# Side-chain changes in a minibinder against an Acetobacteraceae L,D-TPase domain protein

The target is an L,D-TPase catalytic domain-containing protein from Acetobacteraceae.

Target sequence: MTAIGDGKGILTFRQHQFPVAIGANGTRSDKSEGDSATPPGLLPLRRVFYRADRLARPRTSLPCEPLAPHDGWCDDPRHRDYNRFVTLPHDARCENLWRDDHSYDLIAVLGWNDDPPVPGRGSAIFLHLPTTSGVTEGCIALPEAQWRTLLADGMAAIEVSPAT

Starting binder sequence: MSVLIENIYIWKYKDHVYLVADLIDEKGNEFTFFMIYNIKTKKYKETTISNSEDGDEKLTEKETKEVLKEMKRIVKEFLQ

Co-folded model of the target and the binder:
């Protein structure tokens, strides 16, 4: 994937070339929590979640599980669970993955700052579906049909290259 | 039963039981089953069967009834 400015990128995989939404502030190698930037480098796909009440299970060789209403992700840099999947309610600041909108109907977890997490270097970097704004706060967004194609074709990592 | 049921996920949250499973018909078409059961009202709500492919294939009415019967049995067993 190559950033092209204005919160946009081009994802290339095999014969596919798809426009994607990225962080509104582009890419940032010194990423920090809340900077609205997509981290550069090689980001493995760790696991997939989907809204089984809204769409069918995607074809993938990656670990794949349905989302539940109590699924969360800790984004509190001071907590030992920072940048990890959690069960809600939780005593730390956490994102609820069971959203009312459709952006998290299909999620792939990207391996940024997760082995082990370093406080404040960014959390919750996902592949997900488009938002109404057309940009993200650091995630990578692509329409459902295109995500399903990439997963079925065996995409297991994304190289994020900054714009030049 | 003519429909294969695989990868069953079942959990309780508040007054509801949620059940998700993969379905495979005799032709090899794949579907995702989703169901909610309300423990207090004892009613099944939100039953959805989605095709896993970009196709128009659906389960037959007979296949759907067979699947629903089995899924209700699984929910009752879970609540024992």
């Amino acid at each position: 994937m190559t950033a092209i400015g204005d919160g946009k990128g081009i994802l290339t995989f095999r014969q596919h070339q798809f426009p994607v939404a990225i962080g509104a502030n582009g890419t940032r190698s010194d990423k920090s929590e809340g900077d609205s930037a997509t981290p550069p480098g090689l980001l493995p796909l760790r696991r997939v979640f989907y809204r089984a009440d809204r769409l069918a299970r995607p074809r993938t060789s990656l670990p794949c599980e349905p989302l539940a209403p109590h699924d969360g992700w800790c984004d509190d840099p001071r907590h030992r669970d920072y940048n990890r999947f959690v069960t809600l309610p939780h005593d730390a600041r956490c994102e609820n993955l069971w959203r009312d909108d459709h952006s998290y109907d299909l999620i792939a977890v990207l391996g940024w700052n997760d082995d082990p997490p370093v406080p404040g270097r960014g959390s919750a970097i996902f592949l997900h579906l488009p938002t109404t704004s057309g940009v993200t706060e650091g995630c990578i967004a692509l329409p459902e049909a295109q995500w399903r194609t990439l997963l079925a074709d065996g995409m297991a990592a994304i190289e994020v290259s900054p714009a030049t | 039963m003519s429909v294969l049921i695989e990868n069953i996920y079942i959990w309780k949250y508040k007054d509801h039981v949620y059940l998700v499973a993969d379905l495979i018909d005799e032709k090899g078409n794949e579907f995702t089953f989703f169901m909610i059961y309300n423990i207090k009202t004892k009613k099944y709500k939100e039953t959805t069967i989605s095709n896993s492919e970009d196709g128009d294939e659906k389960l037959t009415e007979k296949e759907t009834k067979e699947v629903l019967k089995e899924m209700k049995r699984i929910v009752k067993e879970f609540l024992q």

All structures and binding outcomes here are predicted from models of the complex, and none is measured.

## Across the binder's strands

Step 1 changes binder threonine 32 to valine, and the design ranks far lower than the starting baseline. Thr32, on strand 4, rests against target Ala52 and Ala56 and hydrogen-bonds to the backbone of target Arg57. The variant cannot be placed reliably on the target. Valine has nearly the same shape but no hydroxyl, which suggests that the hydrogen bond matters.

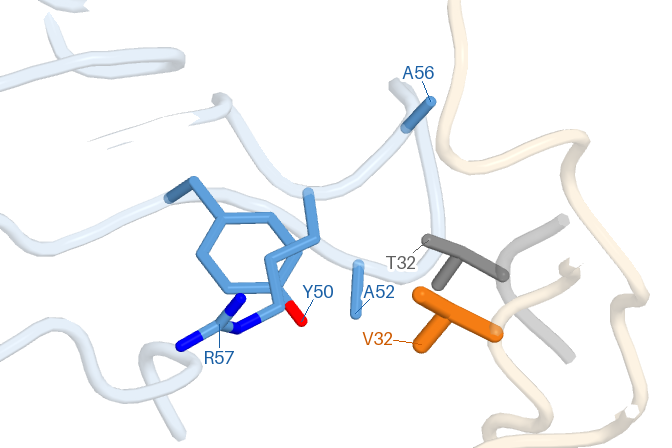
Threonine 32 to valine near target Ala52, Ala56 and Arg57, with the old side chain gray, the new one orange and target residues blue. Only one of the repeated predictions is pictured each time, with dashes for its possible hydrogen bonds; the description keeps to bonds found in a majority of the models.

Step 2 changes binder tyrosine 13 to glutamine, aspartate 22 to alanine and threonine 48 to histidine. The modelled interface deteriorates sharply. In the baseline, Tyr13 on strand 2 lies against target His70, while binder Asp22 and Thr48 only graze target Arg57 and Asp53, respectively. Losing the aromatic ring may contribute, but the variant's position is uncertain and the changes cannot be separated.

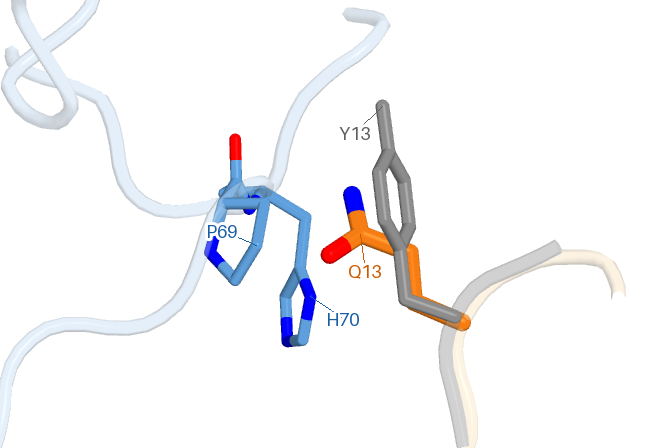
Tyrosine 13 to glutamine beside target Pro69 and His70, overlaid on the earlier pose.

Step 3 changes binder valine 20 to alanine, glutamate 30 to glutamine and phenylalanine 34 to valine, and it ranks far lower. Val20 normally contacts target Ala52 and Pro66, binder Phe34 covers target Ala52 and Asp53, and binder Glu30 forms a salt bridge with target Arg59. Shrinking the nonpolar side chains while removing the charge plausibly explains why no dependable complex emerges.

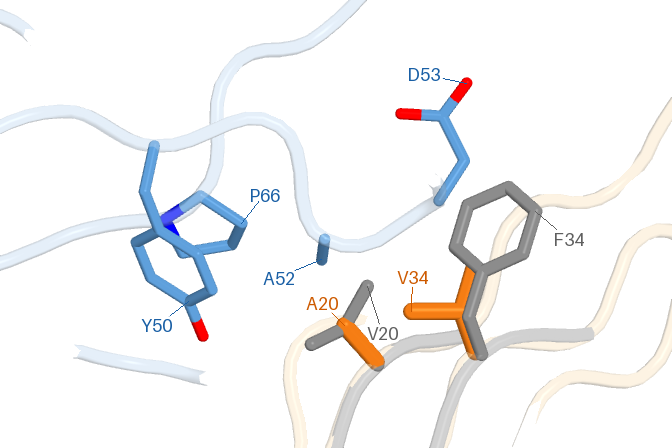
Phenylalanine 34 to valine and valine 20 to alanine near target Ala52, Asp53 and Pro66, overlaid on the earlier pose.

## The edges of the interface

Step 4 changes binder tyrosine 13 to phenylalanine, isoleucine 49 to lysine and asparagine 51 to leucine. The modelled interface improves greatly, and this design becomes the baseline. Phe13 keeps the contact with target His70 and adds Pro69. On strand 5, where binder Ile49 made no lasting contact, Lys49 lies along target Arg54, Leu55 and Ala56. In the following loop, binder Asn51 only brushed target Ala56, whereas Leu51 sits against Ala56 and Arg59 and hydrogen-bonds to Arg59 through its own backbone.

Binder Ser50 gives up its packing with target Ala56, and binder Glu53 loses its salt bridge to target Arg59. Broader coverage of both target loops appears to outweigh these losses, although no single change can be credited.

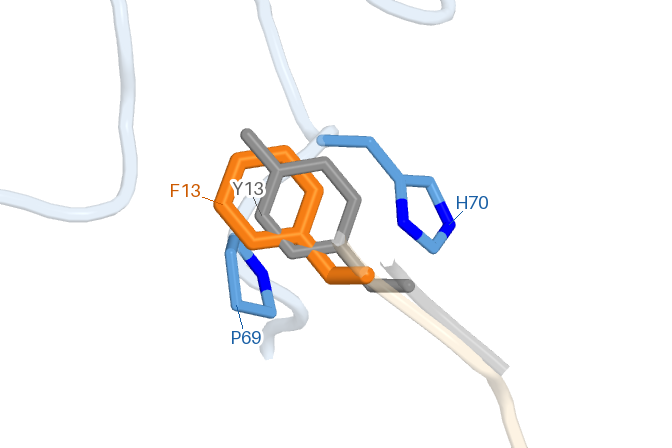
Tyrosine 13 to phenylalanine beside target Pro69 and His70.

With step 5, binder aspartate 22 to glutamate, the ranking falls steeply. In the current baseline, Asp22 on strand 3 forms a salt bridge with target Arg57. Glutamate still touches that arginine but no longer makes the bridge. The charge is unchanged, so the extra methylene probably carries the carboxylate out of position.

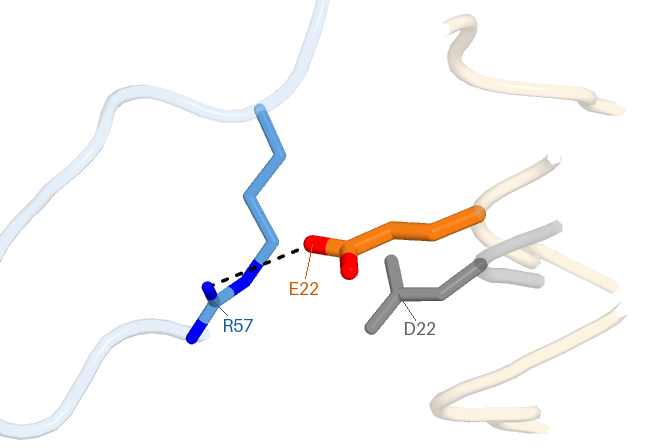
Aspartate 22 to glutamate beside target Arg57.

## The central strands and their neighbours

Step 6, binder valine 20 to isoleucine, ranks far lower. Val20 sits on strand 3 against target Ala52 and Pro66, and with isoleucine the binder finds no well-defined position. Both side chains are branched and nonpolar, so the site seems to lack room for even one more carbon.

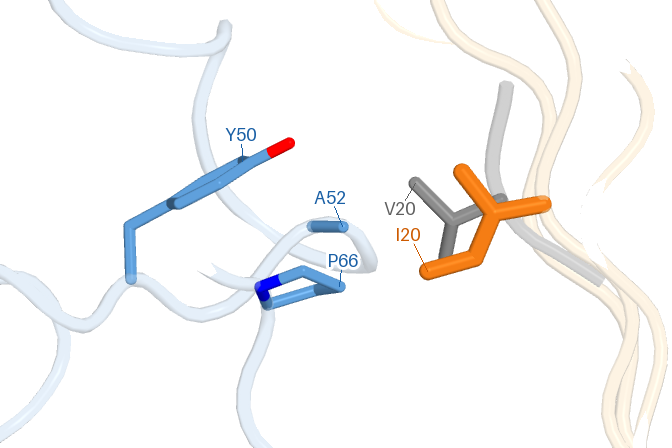
Valine 20 to isoleucine among target Tyr50, Ala52 and Pro66.

Step 7 changes binder valine 20 to threonine, threonine 32 to glutamate and leucine 51 to isoleucine. The modelled interface deteriorates severely, leaving no trustworthy placement. The changes put a hydroxyl at the nonpolar contact with target Ala52 and Pro66, replace the hydrogen-bond donor to the Arg57 backbone with a carboxylate, and reshape the side chain facing Ala56 and Arg59. Any of these could contribute.

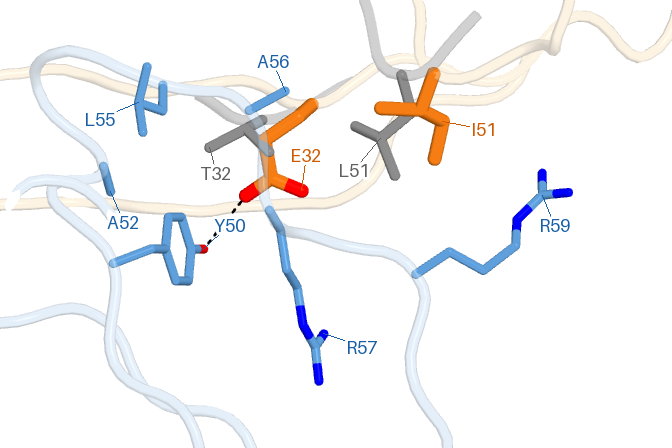
Threonine 32 to glutamate and leucine 51 to isoleucine near target Ala56, Arg57 and Arg59.

In step 8, binder tyrosine 18 to asparagine, the design ranks far below the baseline. Tyr18, on strand 3, lies against target Pro69, and the variant's docking is unresolved. Aromatic rings pair well with proline, and a short polar amide probably cannot supply the same surface.

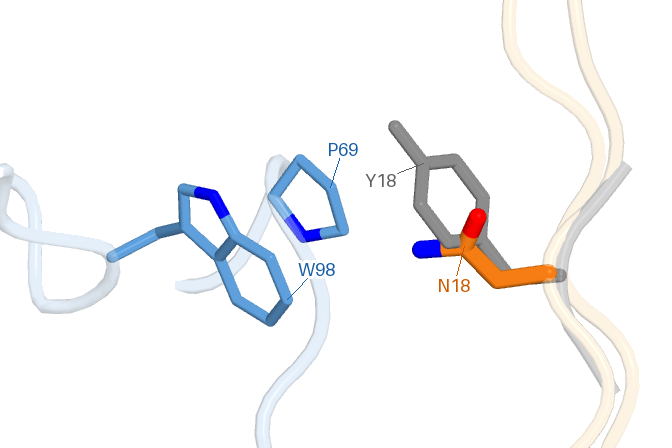
Tyrosine 18 to asparagine near target Pro69 and Trp98, overlaid on the earlier pose.

## Strand 5 and the face toward the target's arginine loop

Step 9 changes binder threonine 47 to serine. The design ranks higher and is carried forward as the baseline. Neither side chain at this strand 5 position touches the target consistently, so the contacts do not explain the gain.

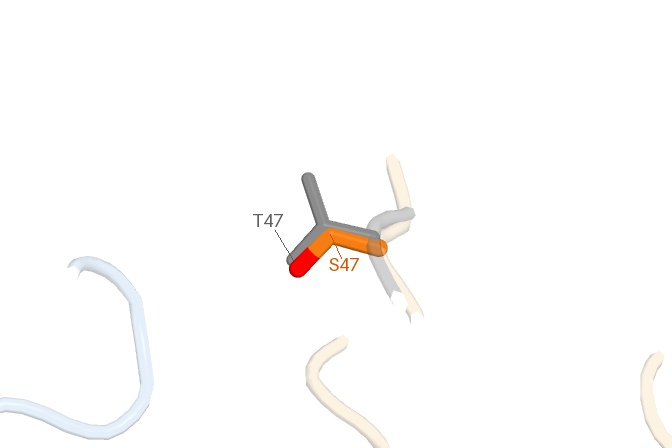
Threonine 47 to serine, with no target residue close enough to be drawn.

Step 10 changes binder valine 20 to tryptophan, and the modelled interface deteriorates sharply. The snug contact with target Ala52 and Pro66 gives way to an uncertain arrangement. If isoleucine is already too large here, an indole ring probably holds the two surfaces apart.

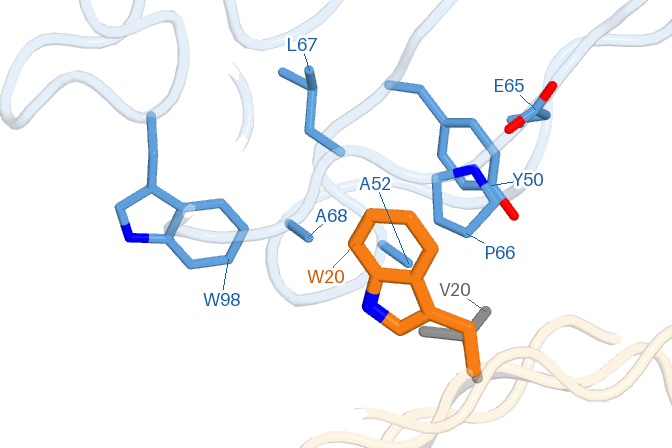
Valine 20 to tryptophan near target Tyr50, Ala52, Pro66 and Trp98, overlaid on the earlier pose.

Step 11, binder leucine 51 to valine, ranks lower. Valine still contacts target Arg59, but the contact with Ala56 and the backbone hydrogen bond to Arg59 both disappear. Leucine's longer reach may span those target residues and hold the binder's loop where its backbone can bond.

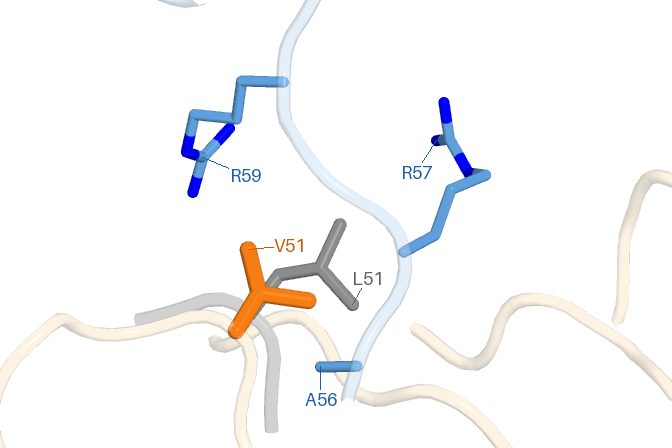
Leucine 51 to valine near target Ala56, Arg57 and Arg59.

Step 12 changes binder phenylalanine 13 to methionine, glutamate 30 to aspartate and threonine 32 to glycine, and the ranking drops a long way. The variant has no reliable docked position. It lacks the ring against target Pro69 and His70, offers Arg59 a shorter acid, and has no hydroxyl for the Arg57 backbone. That last loss echoes step 1, but its share of the damage is unknown.

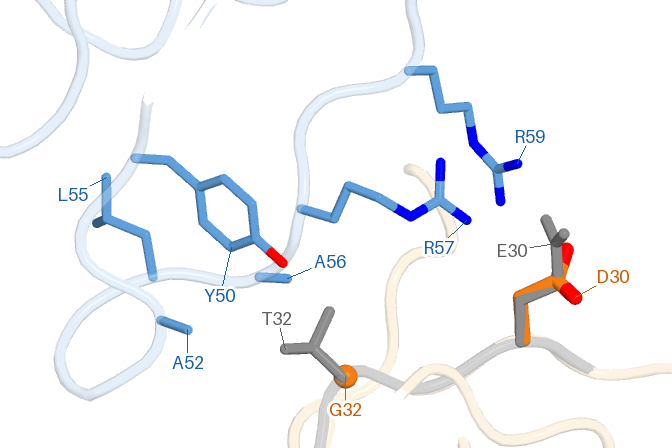
Threonine 32 to glycine and glutamate 30 to aspartate near target Ala56, Arg57 and Arg59, overlaid on the earlier pose.

## Strand 2 and the surrounding contacts

Step 13 changes binder tyrosine 9 to phenylalanine, lysine 49 to arginine and leucine 51 to serine. The modelled interface deteriorates. Arg49 keeps lysine's contacts and adds hydrogen bonds to the backbone of target Asp53 and Arg54. However, binder Ser51 loses target Arg59 and only skims Ala56. On strand 2, binder Phe9 keeps target Pro66 but loses Glu65, and binder Trp11 parts from target Leu67. The new hydrogen bonds apparently do not compensate for the lost contacts.

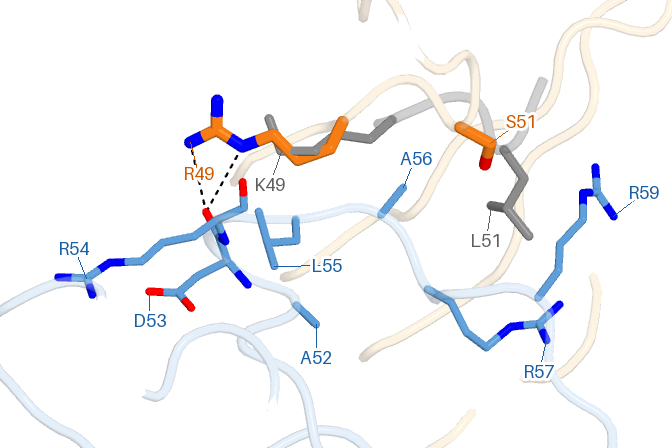
Lysine 49 to arginine and leucine 51 to serine along the target loop from Ala52 to Arg59.

Step 14 changes binder tyrosine 9 to leucine, lysine 49 to arginine and serine 52 to aspartate, and ranks far lower. Arg49 makes the same backbone hydrogen bonds as in step 13. Binder Leu9 holds target Pro66 but not Glu65, and binder Asp52 loses serine's faint contact with target Arg59.

The binder's aromatic residues also shift their contacts. Trp11 loses target Leu67 and Pro69 while gaining a hydrogen bond to His70, Phe13 trades target Pro69 for Thr87, and Tyr18 picks up target His70. This looser coverage of the target's Pro69 loop may underlie the decline, though no change is tested alone.

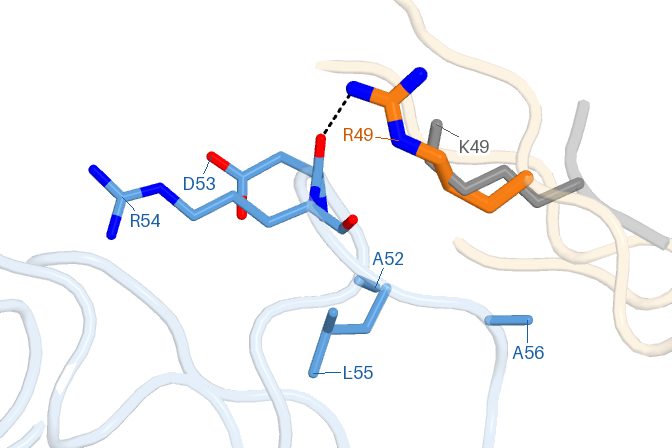
Lysine 49 to arginine beside target Asp53, Arg54, Leu55 and Ala56.

Step 15, binder serine 50 to isoleucine, leaves the ranking essentially unchanged, and the baseline is retained. Serine is only marginally in contact with target Ala56, and isoleucine makes no lasting contact. Elsewhere, binder Tyr9 and Lys49 gain hydrogen bonds to the backbone of target Cys64 and Asp53, respectively, and Lys49 shifts its packing from target Arg54 to Asp53. Binder Trp11 loses target Leu67, and binder Asp22 loses its salt bridge with target Arg57. These gains and losses may roughly cancel.

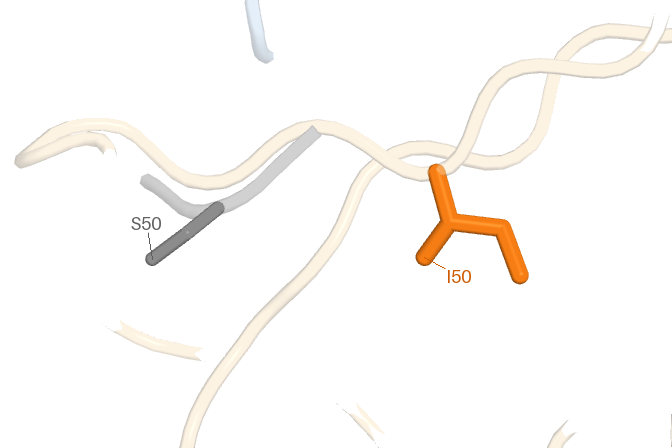
Serine 50 to isoleucine, with the old binder overlaid on the new pose and no target residue close enough to be drawn.

Step 16 changes binder tryptophan 11 to glutamine, and the design ranks lower. Tryptophan spreads across target Leu67, Ala68, Pro69 and His70, whereas glutamine offers only a hydrogen bond to His70. Binder Tyr9 also loses target Glu65. A broad ring seems to suit this largely nonpolar loop better than a narrow polar side chain.

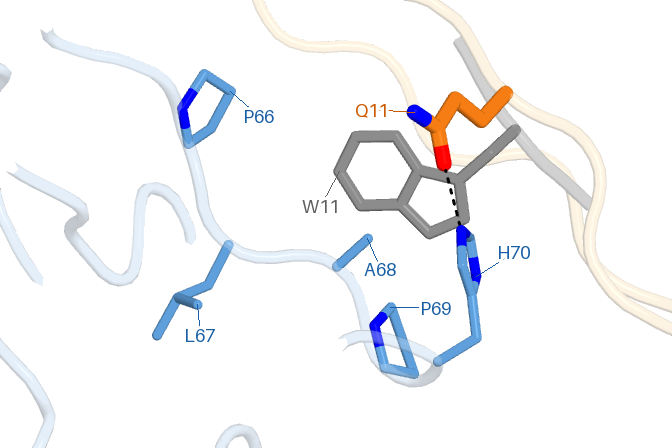
Tryptophan 11 to glutamine beside the target stretch from Pro66 to His70.

Under step 17, binder glutamate 30 to serine, the modelled interface deteriorates greatly. Serine is short and uncharged, so it cannot reproduce the salt bridge from strand 4 to target Arg59, and the binder's placement becomes uncertain. This isolated change suggests that the ion pair helps to position the binder.

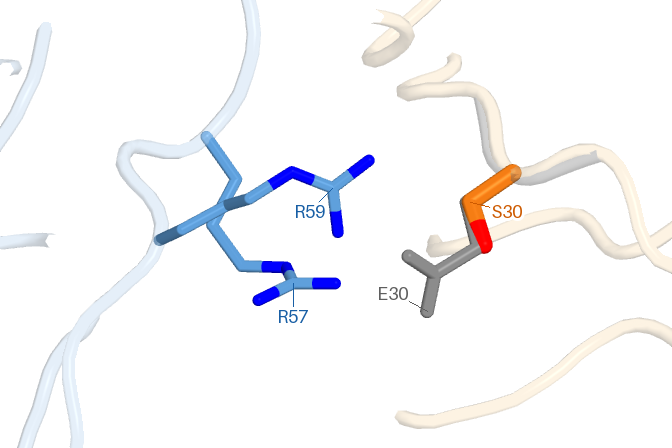
Glutamate 30 to serine near target Arg57 and Arg59, overlaid on the earlier pose.

Step 18 changes binder tyrosine 18 to phenylalanine, valine 20 to tryptophan and lysine 49 to phenylalanine. It ranks far lower and yields no convincing complex. In the baseline, these positions meet target Pro69, the Ala52 and Pro66 patch, and the Arg54 to Ala56 stretch, respectively. Tryptophan at position 20 is enough to cause such a fall in step 10, so this result says little about either phenylalanine.

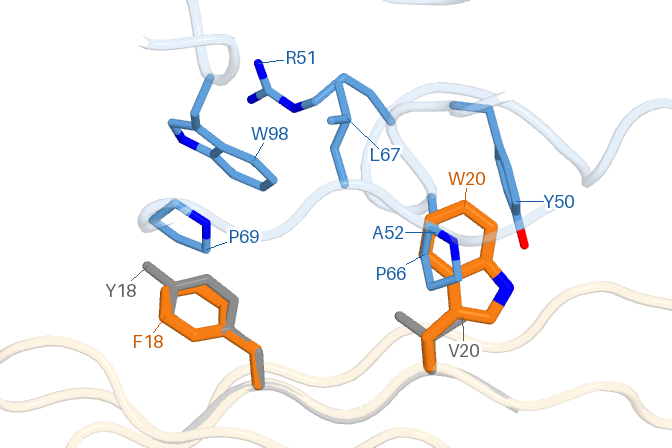
Valine 20 to tryptophan and tyrosine 18 to phenylalanine near target Ala52, Pro66 and Pro69, overlaid on the earlier pose.

## The complete interface

The best design overall comes from step 9. It carries tyrosine 13 to phenylalanine, threonine 47 to serine, isoleucine 49 to lysine and asparagine 51 to leucine. It ranks far higher than the starting binder, and its interface is predicted with confidence.

Final binder sequence: MSVLIENIYIWKFKDHVYLVADLIDEKGNEFTFFMIYNIKTKKYKESTKSLSEDGDEKLTEKETKEVLKEMKRIVKEFLQ

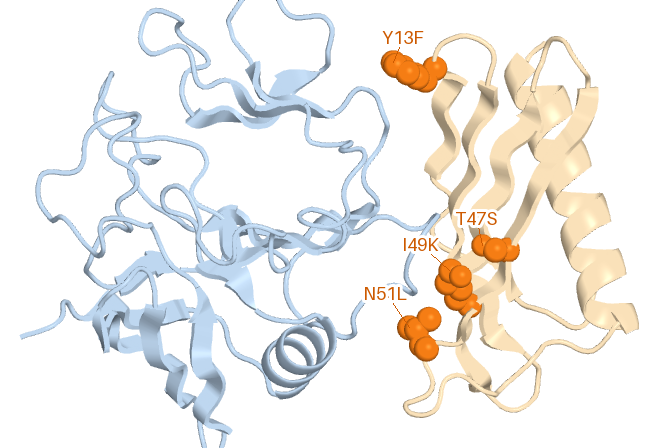
The final complex, with the target pale blue, the binder pale orange and the side chains that differ from the start as orange spheres.

Along the target's Glu65 to His70 stretch, the predictions favor aromatic binder residues: Tyr9, Trp11, Phe13 and Tyr18. The evidence is clearest at positions 11 and 18, where a polar amide alone lowers the ranking. At the centre, they favor a compact nonpolar valine at binder position 20 against target Ala52 and Pro66. Binder Phe34 lies beside it, though it is never tested alone.

Along the target's arginine loop, the predictions favor precisely placed polar groups: binder Asp22 for target Arg57, binder Glu30 for target Arg59, and the hydroxyl of binder Thr32 for the Arg57 backbone. They also favor the reach of binder Leu51 across target Ala56 and Arg59. The long chain of binder Lys49 covers target Arg54 to Ala56, although its separate contribution is unknown, and binder Ser47 is preferred for reasons the contacts do not reveal.

The changes to avoid, according to these models, are added bulk at binder position 20, a longer acid at 22, loss of the charge at 30 or the hydroxyl at 32, a shorter side chain at 51, and the exchange of broad aromatic contact for a small polar group.